The starting design is a 116-residue nanobody that sits against a DUF6916 domain-containing protein from Azospirillum, touching it with all three CDR loops. Every structure and every effect on binding described here comes from computation, not from an experiment.

Target sequence: MTELRALSSALFGPHLNTVFTMVSEEGLEIAATLVACNEHPRNTMRGTLRTAFDLLLECPAEEVPHFNGASFTISHPAVGSFGPVYVERINPATPAGADKAVFQIIFN

Starting binder sequence: QLQLVESGGGLVQAGGSMRLSCAASGTITIFFVGWHRQAPGKQRELVAKIQRDRIKYDDSVKGRFTISRDNTKNTVYLQMNSLKVEDTAVYYCAALGDITLKWGYWGQGTQVTVSS

The two are predicted to dock like this:
């Protein structure tokens, strides 16, 4: 299990458009594709060793029940496992993406 | 608004079979259902769950119980074979909640009693 504060945007960038497995506390498994990894230098907390960033992941909306957010343990063959982290379900960026469930994970 | 209704419980001899039904008021609910049971003096435990096409069983019932779904009837079933006295419990169906991913919708429960 990789420590959360050791995670950085550089770890995820090479794995854009690949599938991550998210497993909830109740055991719901979601296979979601990493579609963005965004850095936020102005949101970096004082005394941390990393730049703040977020991940956007998505899957077909029909693959998941409706929920606002939950904690997940997340894994990927090249990244390993990390979590639990809070994953928030957000609206798709465009109306054309209305058939997608979009998830955001924020690392401060 | 969302309702789950169990049926099919009763008395059965060890080695027998029984099928439980869980009728749902909403279609999406039947894709994310778990059957739970609570024996006297014990905590409620998950025995089988269905997540769209993924099915998982507790080790104590694996090979004896089968969960299935009928989309046309908005119903999830638990077929229980080779029943043991240890399977005696109140059986509940539950669905994942809308706001969080916890078992948020519960039926009233149906008693299953297995006699030796």
């Amino acid at each position: 299990m990789t420590e959360l504060r050791a995670l950085s945007s550089a770890l995820f960038g090479p794995h854009l458009n690949t599938v991550f497995t998210m497993v909830s506390e109740e055991g719901l498994e979601i296979a979601a594709t990493l579609v963005a990894c965004n850095e936020h230098p102005r949101n970096t907390m004082r005394g941390t060793l990393r730049t703040a960033f977020d991940l956007l992941l998505e899957c077909p909306a029909e693959e998941v029940p409706h929920f606002n957010g939950a904690s997940f343990t997340i894994s990927h063959p090249a990244v390993g496992s990390f979590g639990p982290v809070y994953v928030e379900r957000i609206n798709p960026a465009t109306p054309a993406g209305a058939d997608k469930a979009v998830f955001q994970i924020i690392f401060n | 608004q969302l309702q789950l209704v169990e049926s099919g419980g009763g008395l059965v001899q060890a080695g027998g079979s029984m099928r439980l039904s869980c009728a749902a008021s909403g279609t999406i609910t039947i894709f994310f259902v778990g059957w739970h049971r609570q024996a006297p003096g014990k905590q409620r435990e998950l025995v089988a769950k269905i997540q769209r096409d993924r099915i998982k069983y507790d080790d104590s019932v694996k090979g004896r119980f089968t969960i299935s779904r009928d989309n046309t009837k908005n119903t999830v079933y638990l077929q229980m074979n080779s029943l043991k006295v240890e399977d005696t419990a109140v059986y509940y169906c539950a669905a994942l909640g809308d706001i969080t991913l916890k078992w948020g919708y519960w039926g009233q429960g149906t008693q299953v009693t297995v006699s030796s």

Residues are numbered sequentially along each chain, not by an antibody scheme. The binder covers two stretches of the target, around Glu25 to Glu29 and Glu62 to Phe72, which mix acidic and hydrophobic side chains. The binder's Phe32, Gln51, Leu96 and Leu101 gather around the target's Leu28, while its Lys49, Arg52, Lys102 and Trp103 meet target glutamates. Each variant is compared with the parent sequence, the best design so far, which at first is the starting design.

## F32I

The binder's Phe32, in CDR1, rests against the target's Leu28, Val64 and Pro65. The F32I change does not appreciably alter predicted affinity. Isoleucine only grazes the target's Gly27 and Leu28. Elsewhere, binder Phe31 gains contact with target Val64 and binder Arg54 with target Glu29, while binder Leu101 leaves target Ala70. These gains and losses may cancel.

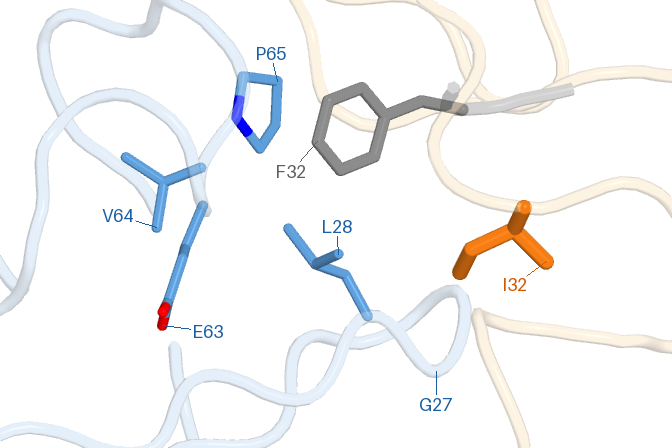
F32I, with the old side chain in gray, the new one in orange, and target residues including Leu28, Val64 and Pro65 in blue. Dashes in these pictures mark polar contacts in a single prediction; the text counts only contacts that most of the models share.

## F32W

F32W puts a larger, double ring where Phe32 meets the target's Leu28, Val64 and Pro65. For this variant, the interface is predicted to bind far worse. No reliable arrangement of the complex emerges, so the reason is uncertain, but tryptophan may be too bulky for the space.

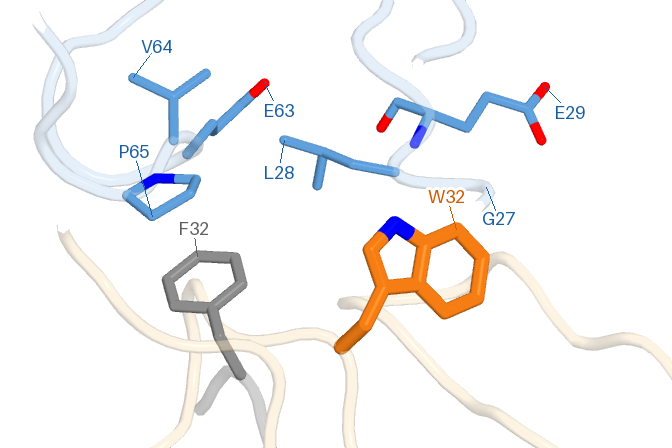
F32W beside target residues Gly27 to Glu29 and Glu63 to Pro65.

## D98L

In CDR3, the binder's Asp98 forms a backbone-to-backbone hydrogen bond with the target's Phe67. In simulations of the complex, the D98L variant is predicted to bind far less favorably than the parent sequence. Its placement on the target is uncertain. Leucine has the same backbone groups, so the original contact does not explain the loss; perhaps the loop needs a small polar side chain to hold its shape.

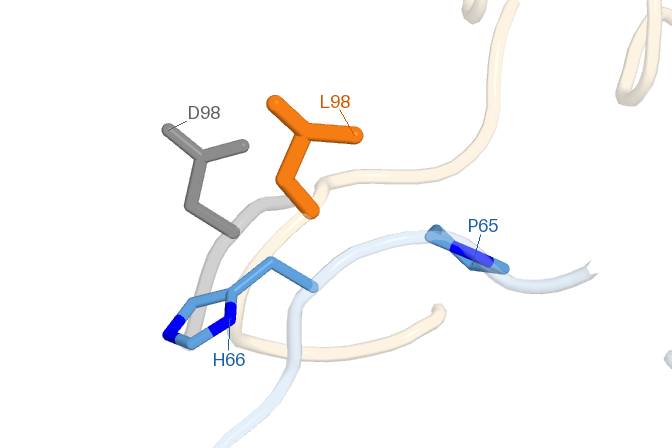
D98L with the target's Pro65 and His66.

## L101Y

The binder's Leu101, also in CDR3, lies on a hydrophobic patch formed by the target's Leu28, Phe67, Ala70 and Phe72. With L101Y in place, the binder is predicted to underperform the parent sequence by a wide margin. The new contacts cannot be assigned with confidence. A patch that suits leucine plausibly lacks room for a rigid ring tipped with a hydroxyl.

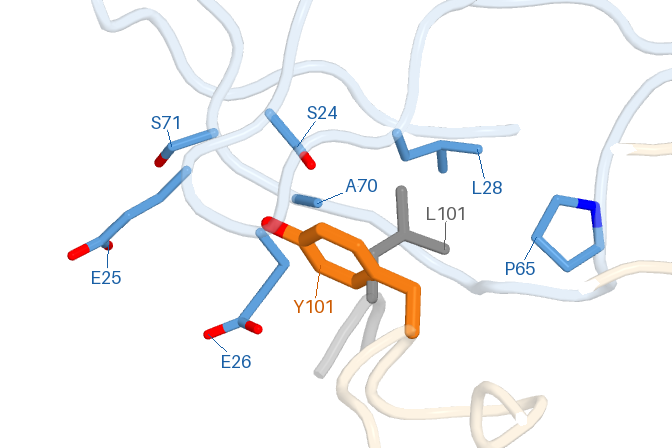
L101Y among target residues including Leu28, Pro65 and Ala70.

## F32H

F32H replaces the CDR1 ring that touches the target's Leu28, Val64 and Pro65 with a smaller, more polar one. The change leaves computed affinity about the same. Histidine settles against the target's Gly27 and Leu28. Binder Arg54 picks up target Glu29 and binder Asp98 picks up target Pro65, while binder Leu101 loses target Ala70. As with isoleucine, contacts seem to be traded without net benefit.

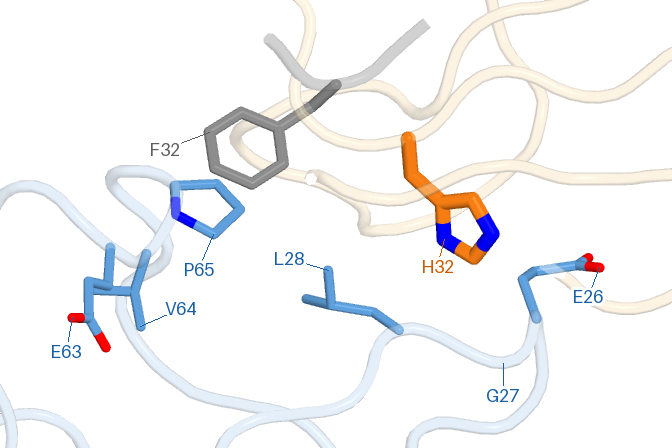
F32H beside target residues Glu26 to Leu28 and Glu63 to Pro65.

## D98N

D98N removes the charge from the binder's Asp98, whose backbone bonds to the target's Phe67, and keeps its size. For this variant, the modelled interface binds about as well as before, and the parent sequence stays. Asparagine only brushes the target's His66 and Phe67. Set beside D98L, this suggests that size and polarity matter more here than negative charge.

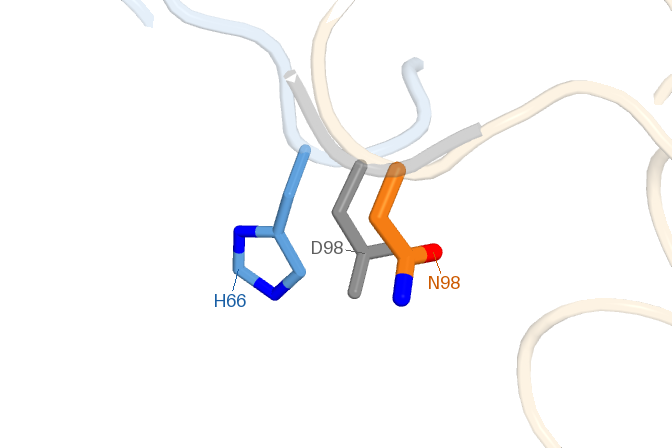
D98N with the target's His66.

## W103S

The binder's Trp103, in CDR3, both leans on the target's Glu26 and hydrogen bonds to it. In the modelled complex, the W103S variant is expected to bind far less favorably than the parent sequence. It finds no well-defined position on the target. Serine is probably too short to replace either the broad ring surface or the hydrogen bond.

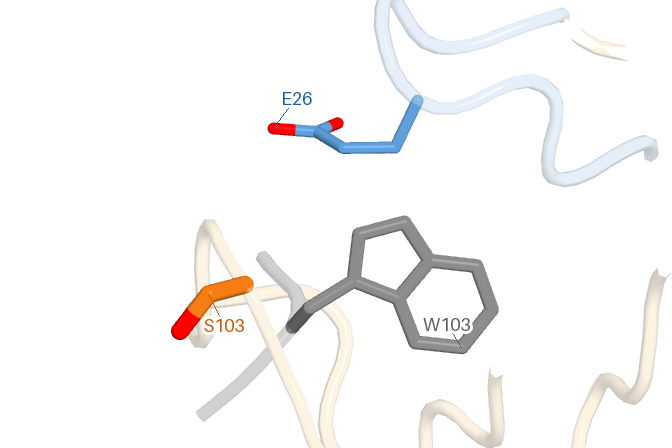
W103S with the target's Glu26.

## Q51Y

In CDR2, the binder's Gln51 lies along the target's Leu28 and Glu29 and hydrogen bonds to the backbone of the latter. With Q51Y in place, the binder is expected to underperform the parent sequence. The resulting complex is poorly defined. Glutamine's flexible amide suits the exposed backbone of a strand, and tyrosine likely cannot reproduce that geometry.

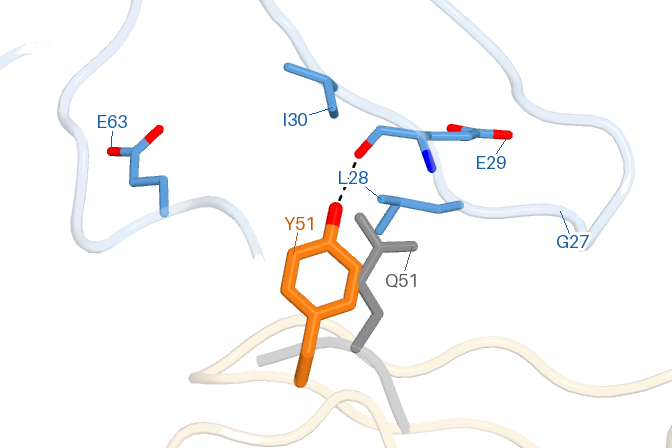
Q51Y beside target residues Gly27 to Ile30 and Glu63.

## R54Y

The binder's Arg54, in CDR2, makes only glancing contact with the target's Glu29. The R54Y change decreases predicted affinity. There is no dependable structure to inspect, and so light a contact explains little, though arginine's positive charge may attract the glutamate even without close packing.

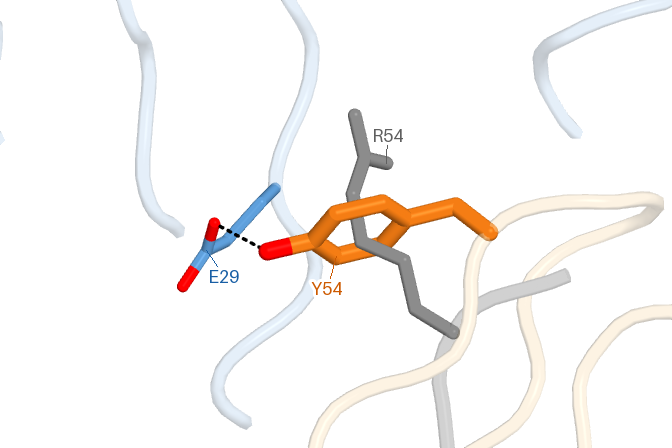
R54Y with the target's Glu29.

## Q51W

Q51W places a different aromatic residue where the binder's Gln51 meets the target's Leu28 and Glu29. For this variant, the interface is predicted to bind worse. Again the binding geometry is unresolved. Both large rings fare poorly, which suggests that added surface is no substitute for a slim side chain able to bond to the target's backbone.

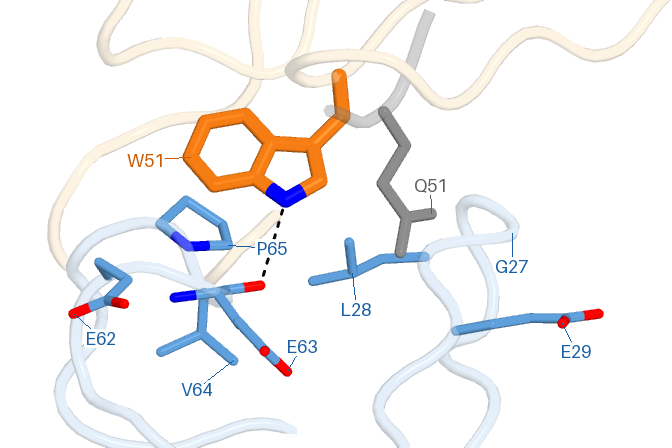
Q51W beside target residues Gly27 to Glu29 and Glu62 to Pro65.

## R52F

The binder's Arg52 reaches from CDR2 to a target helix, touching Glu62 there and hydrogen bonding to its backbone. In simulations, the R52F variant is predicted to bind less favorably than the parent sequence. Its contacts are uncertain, but phenylalanine has neither a positive charge nor a side-chain hydrogen bond donor, which probably makes it a poor partner for this acidic spot.

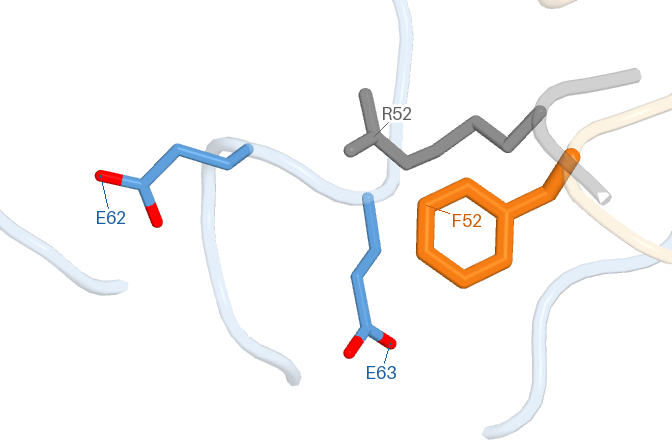
R52F with the target's Glu62 and Glu63.

## F32M

F32M exchanges the CDR1 ring lying on the target's Leu28, Val64 and Pro65 for a flexible, unbranched side chain. With it in place, the binder is predicted to outperform the parent sequence by a large margin, and the mutation is carried forward.

Methionine fits against the target's Glu26, Gly27 and Leu28. Binder Arg52 gains a salt bridge to target Glu63, binder Phe31 meets target Val64, and binder Arg54 meets target Glu29, while binder Leu101 loses target Ala70. The last three shifts also accompany F32I, so methionine's own fit and the salt bridge are likelier sources of the gain. Its chain may follow the surface in a way that rings and branched side chains cannot.

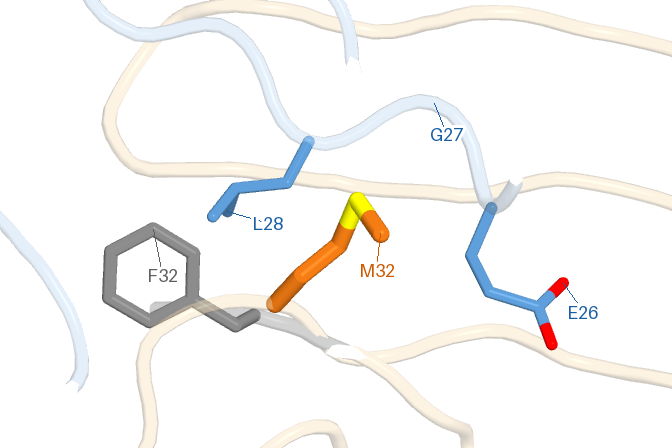
F32M with target residues Glu26 to Leu28, the old binder superimposed on the new pose.

## G97D

In the parent sequence, now carrying F32M, Gly97 of CDR3 just skims the target's Pro65. The G97D change increases predicted affinity and is kept. Aspartate makes no consistent contact with the target, but the neighboring binder Asp98 regains the backbone hydrogen bond to target Phe67 seen in the starting design. The effect may be indirect, with the replacement of a flexible glycine steadying the loop.

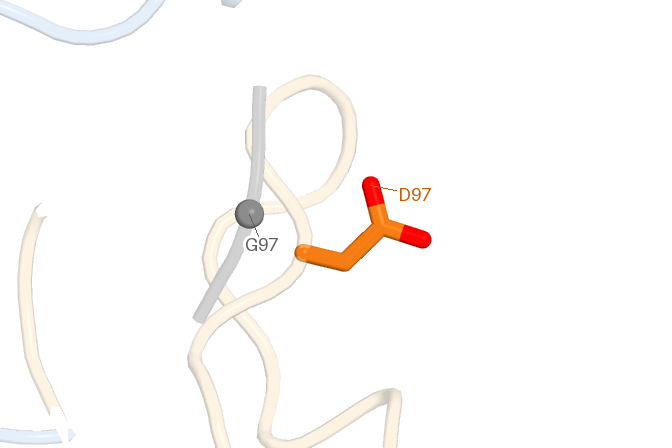
G97D, with the old binder superimposed on the new pose and no target residue near enough to draw.

## D98N with F32M and G97D

The binder's Asp98 now rests on the target's Pro65 as well as bonding to the backbone of its Phe67. For the D98N variant in this setting, the interface is predicted to bind better, and the mutation joins the parent sequence.

Asparagine keeps the Pro65 contact but not the hydrogen bond, so contacts do not explain the gain. With Asp97 now adjacent in the binder, removing a negative charge may ease repulsion within the loop or with the acidic target. The same mutation is neutral in the starting design, a reminder that an effect can depend on the surrounding sequence.

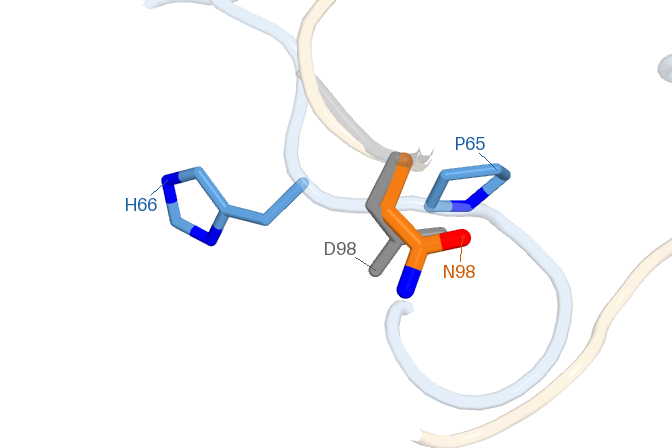
D98N with the target's Pro65 and His66.

## L101W

In the current parent sequence, Leu101 touches the target's Leu28, Pro65, Phe67, Phe72 and, once more, Ala70. The L101W variant is computed to bind far less favorably. No trustworthy complex results. Together with L101Y, this points to a hydrophobic site with too little room for large rings.

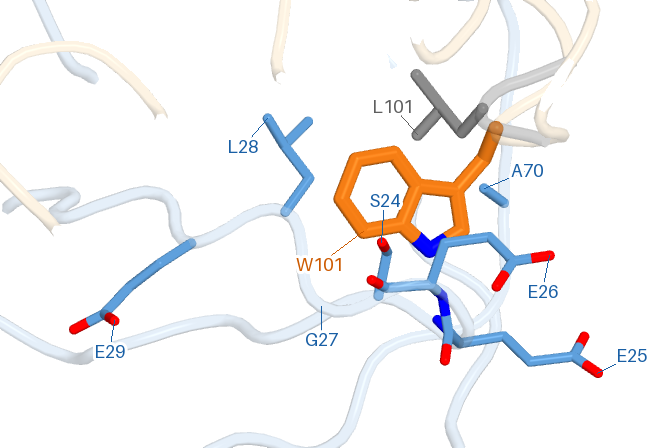
L101W overlaid on the earlier design's pose, with target residues Ser24 to Glu29 and Ala70.

## I99S

The binder's Ile99, in CDR3, is in only faint contact with the target's His66 and Phe67. With I99S in place, the binder is predicted to roughly match the parent sequence, which keeps isoleucine. Serine touches the same residues just as lightly, so this side chain probably contributes little to the interface.

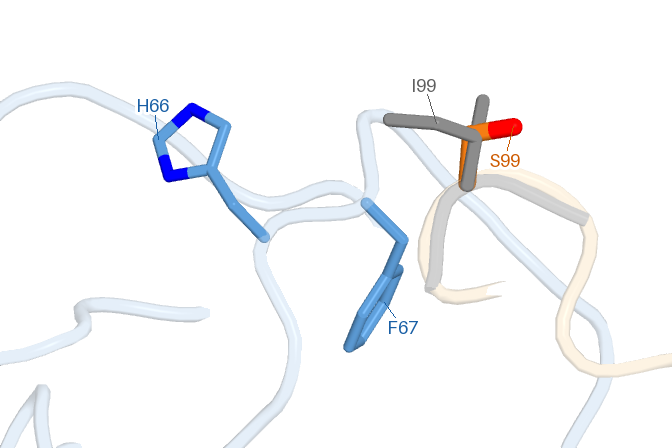
I99S with the target's His66 and Phe67.

## R54K

The binder's Arg54 now lies against the target's Glu29. The R54K change makes little difference to computed affinity, and arginine stays. Lysine rests on the same glutamate, suggesting that either long, positively charged side chain serves.

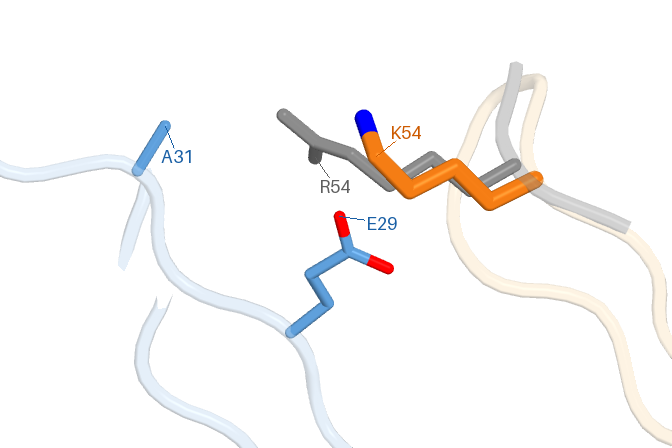
R54K with the target's Glu29 and Ala31.

## R54S

R54S removes both length and charge from the CDR2 residue that lies against the target's Glu29. For this variant, the interface is predicted to bind worse. Serine scarcely reaches the glutamate. Since lysine is tolerated and tyrosine is not, the position appears to need reach combined with positive charge.

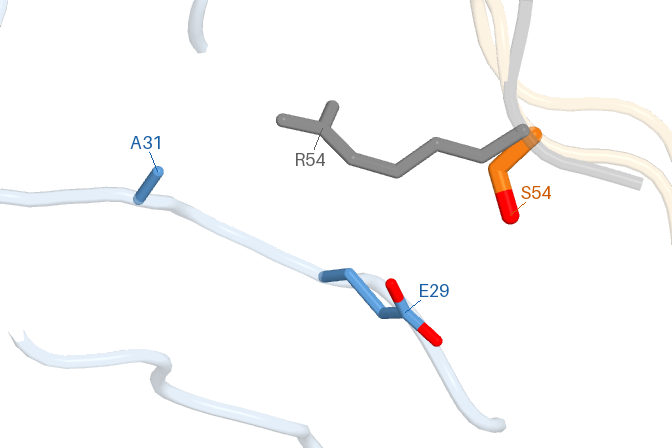
R54S with the target's Glu29 and Ala31.

## The final design

The best design carries F32M, G97D and D98N. It is predicted to bind far better than the starting design, and its interface is modelled with confidence.

Final binder sequence: QLQLVESGGGLVQAGGSMRLSCAASGTITIFMVGWHRQAPGKQRELVAKIQRDRIKYDDSVKGRFTISRDNTKNTVYLQMNSLKVEDTAVYYCAALDNITLKWGYWGQGTQVTVSS

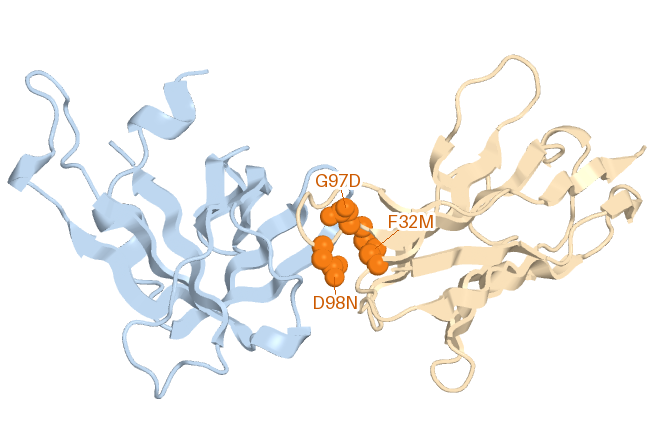
The whole final complex, with the target in pale blue, the binder in pale orange, and side chains that differ from the start as orange spheres.

## What this target wants from a binder

The predictions favor moderately sized hydrophobic side chains around the target's Leu28: flexible methionine at binder position 32 and leucine at 101. The binder's Leu96 also sits there, though no variant tests it.

Around that center, they favor hydrogen bond donors and positive charges facing the target's glutamates. The binder's Gln51 bonds to the backbone of target Glu29, its Arg52 pairs with target Glu63, arginine or lysine at its position 54 meets target Glu29, and its Trp103 covers target Glu26. The binder's Lys49 and Lys102, both untested, add polar contacts to target Glu26 and Glu25, respectively. In CDR3, aspartate at 97 with asparagine at 98 is favored, while position 99 accepts either isoleucine or serine.

The binder changes that the predictions warn against are tryptophan at 32, large aromatic rings at 51 or 101, leucine at 98, uncharged replacements at 52 or 54, and shrinking Trp103 to serine.